Edits to a minibinder against a ketoreductase domain

The target was a ketoreductase (KR) domain-containing protein from leotiomyceta.

Target sequence: MDPSFDSRAQFPSHNEPRVWVITAGDSPIGISVARQVLAHGDYAFLGLAHTALERDERRRREFDAFLAEVEGHRAEGWERRMKTVPLDIRMMGECQAVIADAVATFGRVDILLCCTSQALIGTVEELSASTQTMNLVRDQFEINYFGPLNIIKAVLPYMRRERSGHVMILSGITAHIGTPGLGMYCAAGWALEGFCDSLAYEIAPFNVKLTIFQCSIEIGILTNLVTSVPPIFPAYSPANNQAPLFRGILNHLVPQLPDAAGSYGSPASPSATRDESARVSSIENGPFSAPEVVSMHPPLSSAHLEVLVSETVYAITSIGGHENPPSRHIVGQEGVASIKEKLKTVSEELEDFIQASFAVDVGADSDIMPGMNEGS

Starting binder: MSEEKKKLLKRREYIKKYLDKIEKYYEKLQKEQEENGDGSYITRLQMRYVKTMMLYAKEFIKILDKFLKLV

The two are predicted to dock like this:
Amino acid sequence: MDPSFDSRAQFPSHNEPRVWVITAGDSPIGISVARQVLAHGDYAFLGLAHTALERDERRRREFDAFLAEVEGHRAEGWERRMKTVPLDIRMMGECQAVIADAVATFGRVDILLCCTSQALIGTVEELSASTQTMNLVRDQFEINYFGPLNIIKAVLPYMRRERSGHVMILSGITAHIGTPGLGMYCAAGWALEGFCDSLAYEIAPFNVKLTIFQCSIEIGILTNLVTSVPPIFPAYSPANNQAPLFRGILNHLVPQLPDAAGSYGSPASPSATRDESARVSSIENGPFSAPEVVSMHPPLSSAHLEVLVSETVYAITSIGGHENPPSRHIVGQEGVASIKEKLKTVSEELEDFIQASFAVDVGADSDIMPGMNEGS
Amino acid sequence: MSEEKKKLLKRREYIKKYLDKIEKYYEKLQKEQEENGDGSYITRLQMRYVKTMMLYAKEFIKILDKFLKLV
Repeated sequence: MDPSFDSRAQFPSHNEPRVWVITAGDSPIGISVARQVLAHGDYAFLGLAHTALERDERRRREFDAFLAEVEGHRAEGWERRMKTVPLDIRMMGECQAVIADAVATFGRVDILLCCTSQALIGTVEELSASTQTMNLVRDQFEINYFGPLNIIKAVLPYMRRERSGHVMILSGITAHIGTPGLGMYCAAGWALEGFCDSLAYEIAPFNVKLTIFQCSIEIGILTNLVTSVPPIFPAYSPANNQAPLFRGILNHLVPQLPDAAGSYGSPASPSATRDESARVSSIENGPFSAPEVVSMHPPLSSAHLEVLVSETVYAITSIGGHENPPSRHIVGQEGVASIKEKLKTVSEELEDFIQASFAVDVGADSDIMPGMNEGS
Repeated sequence: MSEEKKKLLKRREYIKKYLDKIEKYYEKLQKEQEENGDGSYITRLQMRYVKTMMLYAKEFIKILDKFLKLV
């Protein structure tokens, strides 16, 4: 049974069609959510990142096929209920213009879904090796942190005035679980969740809701652009480093994707096929072992991407616009298990060292503390 | 059985063997921790991350299983 077919979206009850603004609406998750939104009878205003469309012919054809699908549902009104515009969420002015356009076009914004994400891979020392790599670190924060802040800031005046709205952001378990060699991606996610936690208190009096979706690592990585910096320090190689790095994990997993052609990284393919030694190294080291910066969208077809994102899309459509949504929703059984394990670890360490933490609490009422008199 | 299905099963087997290797490494770290009582700082951190590696491999196997249903 096809899970996406079996799990037709279960939107919360509502009386009027809702207006969704979706960033990175040309991403696999963005496309899949937009399809469900339109099929449900709601409006979809898509901000297009264009990153995948410009870099990956397969992703471009898939988005074009989605546009044709929308046109094919003209009798159901899909074309009238959708609009697409370019949107670079790093630019505050574009965010403001896109939200204003959504309001002018569809009258309101009920739900903001921020799907924009990219991942940077490298150890801290690798990321500090050149001006190029330091700029990639800043881009990680521009895309994954400041961008979402911009589009949220743009939408809030409208939602506040309407006293209605639901802000939804995509995050991952990496916002709570540190991963060696993925530190900047993790940090940007943690920062965004910290901002959202604070913001939720500020906007609750205006009946504006905020939900953080904590997706599995493979969703955040496999559906988005992945950039890896050169592994230039032998001390961090798998042979010399007892702490396995995320690059190594991906080098084992990505070649096993169904549309992986045995190539690892586009620019090196002709050279790799002509060098027996390079071919063996490529297989053992994987696509992110190249001596230069590698940026790629993991090789997945439209059918595989639809299956990959289906669980997350179901969660988004089941929660979006809910009158009493969760503050955080963890997507997937393994995600739940990992958060439970993290909580157990933190709790155990807290108890192991709790007396040292209390030692600095002496000044609050030190004159009459029994332990202080006993120690005397 | 289709060629696509055979390829996916072979890829799944590769990841399963990788997961088995990671699980054995975790068991080695557990024994090292038991020998040191509380375990060394490095061993504790390695055990936490190796569990995360197992999570990623398990999630990937589930993804491959979903793809197998398409074939």

All structures and effects described here were computed, and none has been confirmed by experiment.

(1) The predicted effect of I15K+K51Y was negative relative to the starting design, which remained the reference. In the binder's first helix, Ile15 had packed against target Leu253 and Gln256, whereas lysine only grazed His252 and Gln256. In its second helix, Tyr51 still touched target Glu341 but could not form the lysine's salt bridge. Either loss may have mattered.

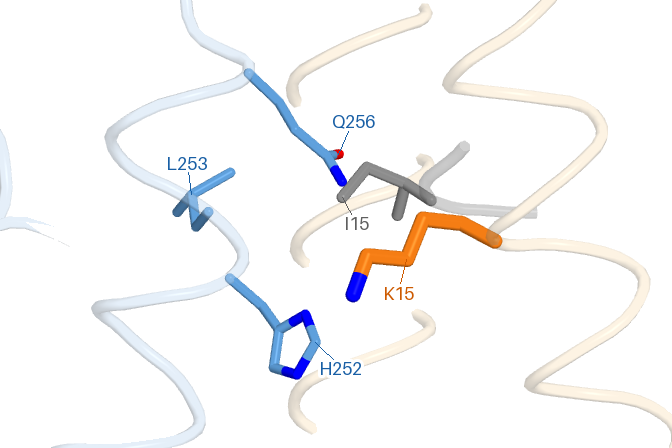
I15K near target His252, Leu253 and Gln256, with the old side chain gray, the new one orange and target residues blue. Each close-up shows one of several predicted models, with close polar atoms joined by dashes; some don't hold up in repeat predictions, and the text doesn't count them.

(2) L8M+F60M+L64I had a negative predicted effect and was dropped. Met8 preserved the contact with target Pro258, and position 64 lost only a marginal one. In the second helix, Phe60 had reached target Leu253, Gln256 and Leu257, but methionine met only Leu253, suggesting that a flexible chain covered this patch less well than a ring.

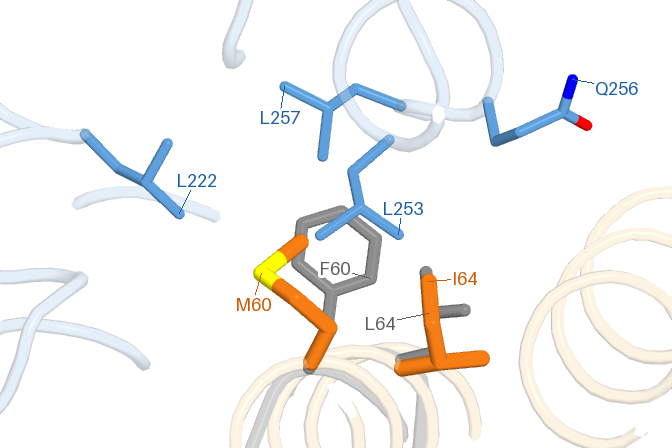
F60M and L64I with target Leu222, Leu253, Gln256 and Leu257.

(3) For Y14Q+K62I the predicted effect was negative, leaving the reference unchanged. Binder residue 14 exchanged its hydrogen bond to target His252 for one to Gln256. Ile62 still lay against target Glu334, but without the lysine's salt bridge, plausibly a cost beside an acidic residue.

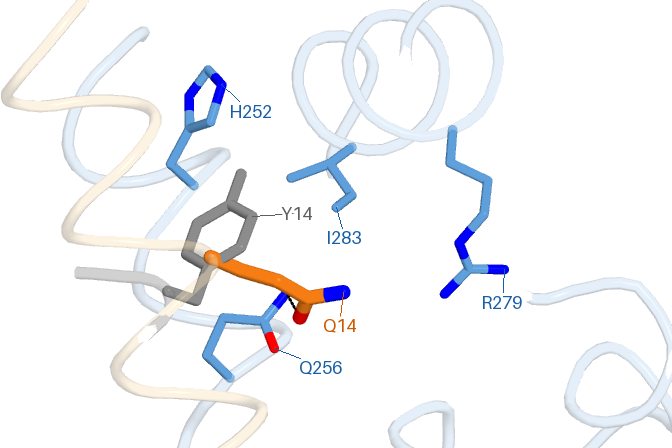
Y14Q with target His252 and Gln256.

(4) Y56T+E59S+F60H, all in the second helix, was set aside with a negative predicted effect. Tyr56 had packed against target Ile173, Ile217 and Phe246 and hydrogen-bonded to Thr179; the small threonine made only glancing contacts. His60 lost target Gln256 and Leu257. New hydrogen bonds from Ser59 and the His60 backbone to target Glu218 apparently did not compensate for the lost packing.

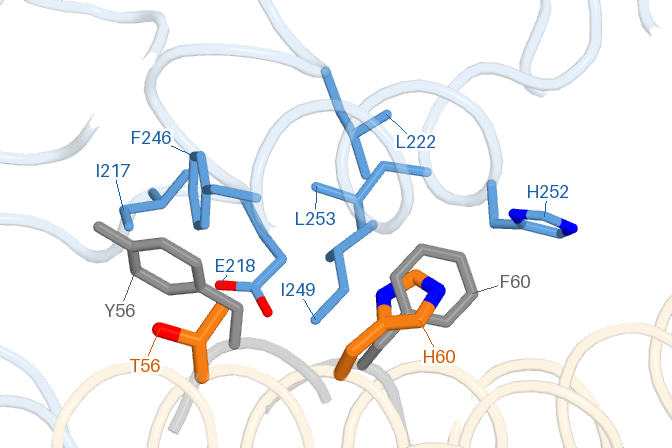
Y56T and F60H among target Ile217, Glu218, Phe246 and Leu253.

(5) The mutant L55A+E59D+F60W gave a negative predicted effect and was not kept. Ala55 gave up the leucine's packing on target Glu334, while Asp59, like the glutamate before it, sat near the similarly charged target Glu218 and Glu334. The bulkier Trp60 kept target Leu253 but traded Gln256 and Leu257 for Glu218 and Ile249.

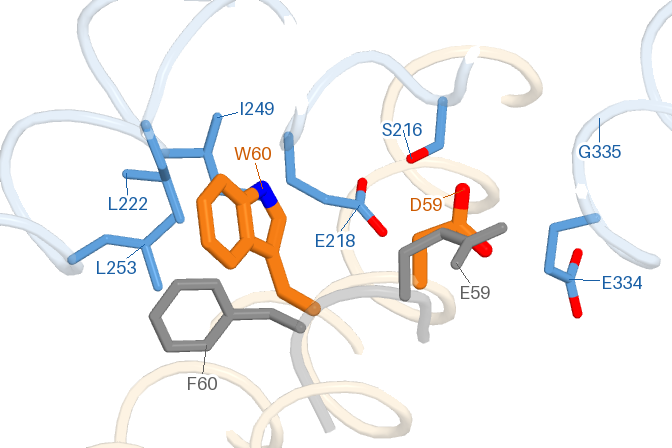
F60W and E59D with target Glu218, Ile249, Leu253 and Glu334.

(6) With I15T+Y56H, the predicted effect was negative and the reference stood. Thr15 lost target Leu253 and Gln256. His56 retained target Ile217 and Phe246, but neither Ile173 nor the hydrogen bond to Thr179. Both edits placed smaller, polar side chains beside greasy surfaces, a likely disadvantage.

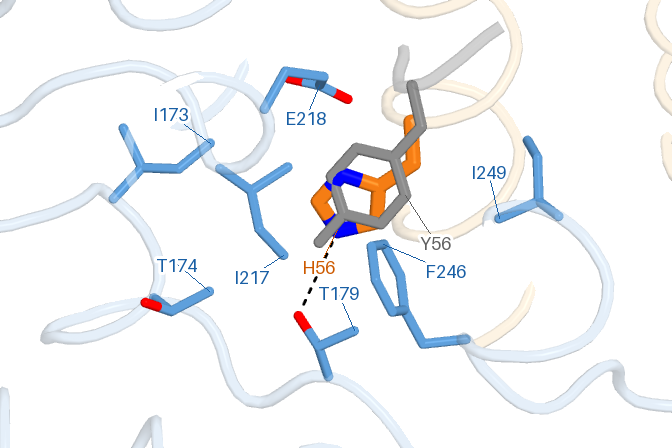
Y56H with target Ile173, Thr179, Ile217 and Phe246.

(7) Y49A+E59D had a positive predicted effect and became the reference. In the second helix, Ala49 kept the tyrosine's contact with target Pro244 but not Pro180. Asp59 no longer packed against target Glu218, though it remained near both glutamates. Binder Glu4 and Leu8 gained contacts with target His304. The local contacts did not readily explain the improvement.

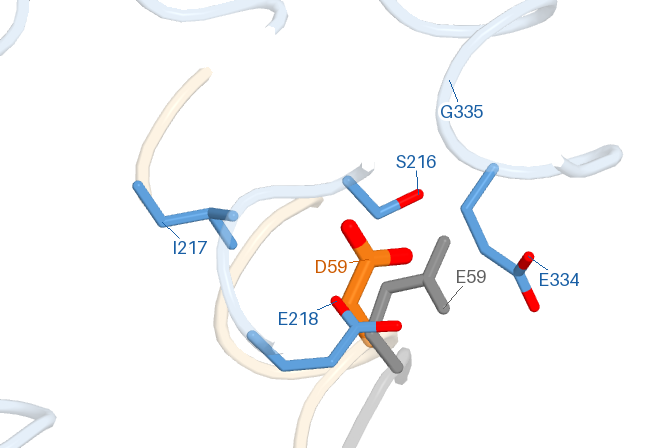
E59D beside target Glu218 and Glu334.

(8) The predicted effect of K7E+M53E+D59E was positive, and this mutant was carried forward. Binder residue 7 made no lasting contact before or after. In the second helix, Met53 had touched target Pro180, Pro244 and Phe246; Glu53 lay along Pro244 and Ile249 and formed a salt bridge with Arg279. That pairing may have helped, but the binder also shifted its position, and the restored Glu59 touched target Ile217.

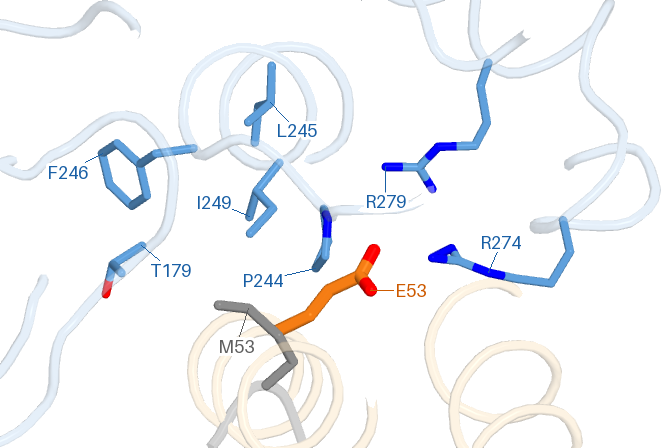
M53E with target Pro244, Phe246, Ile249 and Arg279.

(9) E53V+F60Y was rejected, its predicted effect being strongly negative. Val53 retained the packing on target Pro244 and Ile249 but lost the bridge to Arg279. Phe60 had by then settled against target Leu222, Leu253 and Leu257; tyrosine exchanged Leu257 for Ile217 and brought a hydroxyl into nonpolar surroundings, possibly a further penalty.

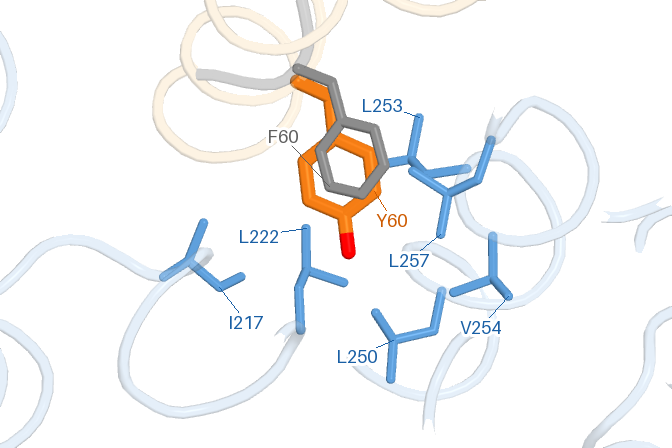
F60Y among target Ile217, Leu222, Leu253 and Leu257.

(10) K21M+F67L produced a strongly negative predicted effect and was discarded. Lys21, in the first helix, had hydrogen-bonded to the backbone of target Pro270, whereas methionine found no stable partner. Near the binder's C-terminus, Phe67 had spanned target Pro258, Leu300, His304, Val307 and Leu308. Leucine reached only His304 and Leu308, and was probably too small for this broad surface.

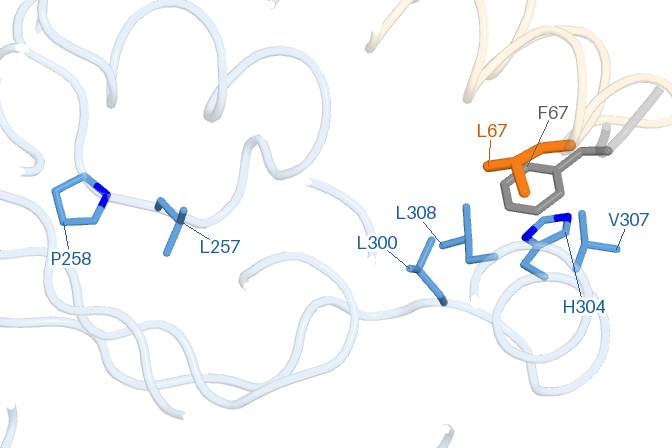
F67L with target Pro258, Leu300, His304, Val307 and Leu308.

(11) For Y56I+E59I the predicted effect was positive, making it the new reference. Ile56 lost the hydrogen bond to target Thr179 but kept Ile217, Phe246 and Ile249. Given the earlier threonine and histidine mutants, this site seemed to need hydrophobic bulk more than a ring. Ile59 packed against target Glu218 and Glu334 without bringing a negative charge, which probably relieved repulsion. The two contributions could not be separated.

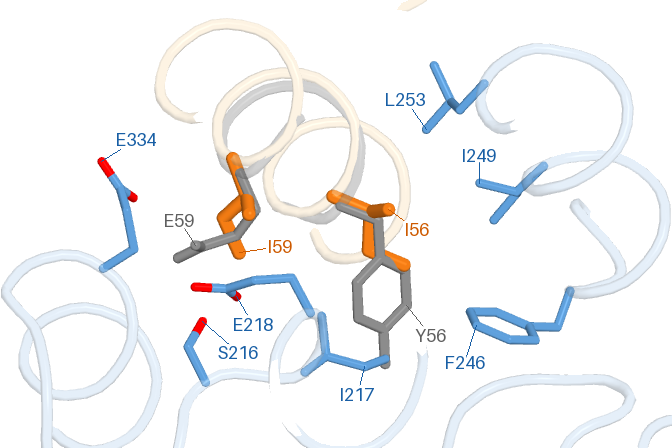
Y56I and E59I with target Ile217, Glu218, Phe246, Ile249 and Glu334.

(12) A strongly negative predicted effect followed E53D+K62E, so the reference was retained. Asp53 kept its charge and packing but formed no bridge to target Arg279, presumably because it was too short. Glu62 replaced the salt bridge to target Glu334 with a pairing of like charges.

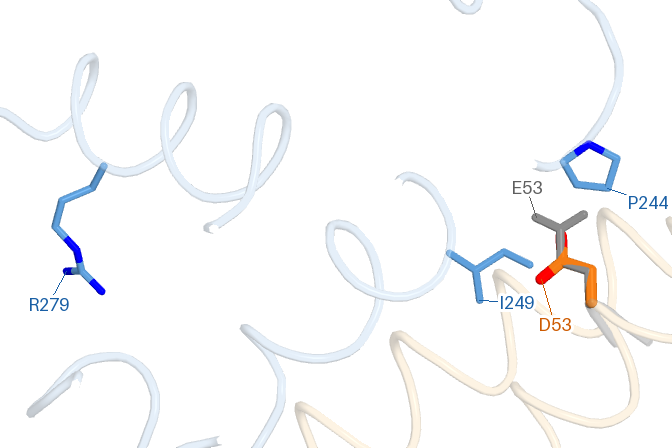
E53D with target Pro244, Ile249 and Arg279.

(13) E53R+F60L was strongly negative in its predicted effect and was not adopted. Arg53, now sharing the charge of target Arg279, lost both that bridge and the contact with Ile249. Leu60 touched only target Leu253, out of the three leucines that phenylalanine had covered.

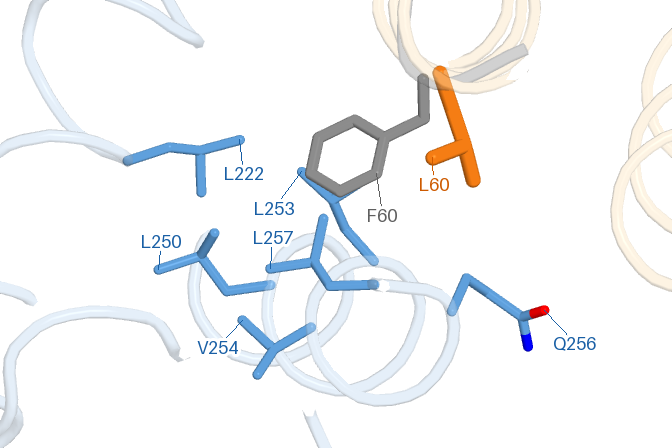
F60L with target Leu222, Leu253 and Leu257.

The best design was mutant 11, carrying K7E+Y49A+M53E+Y56I+E59I. It was predicted to be far better than the start, and its interface was modelled with confidence.

Final binder: MSEEKKELLKRREYIKKYLDKIEKYYEKLQKEQEENGDGSYITRLQMRAVKTEMLIAKIFIKILDKFLKLV

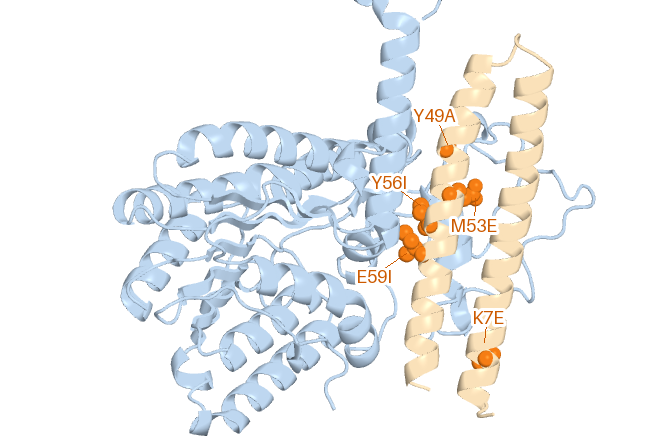
The whole final complex, with the target pale blue, the binder pale orange and side chains differing from the start as orange spheres.

Although no edit was tested alone, the predictions favored a hydrophobic binder face: Ile15 against target Leu253, Ile56 against Ile217, Phe246 and Ile249, Phe60 against Leu222, Leu253 and Leu257, and Phe67 against Pro258, Leu300, His304 and Val307. Binder Tyr14 added a hydrogen bond to target His252, and alanine sufficed at position 49. Around this face they favored complementary charges, with binder Glu53 reaching target Arg279 and binder Lys51 and Lys62 meeting Glu341 and Glu334, and a nonpolar residue at 59 beside the target's glutamates. The changes to avoid, by these predictions, were polar replacements at 15, small or weakly hydrophobic ones at 56, replacing either phenylalanine, shortening or removing the acid at 53, and removing or reversing the charge at 62.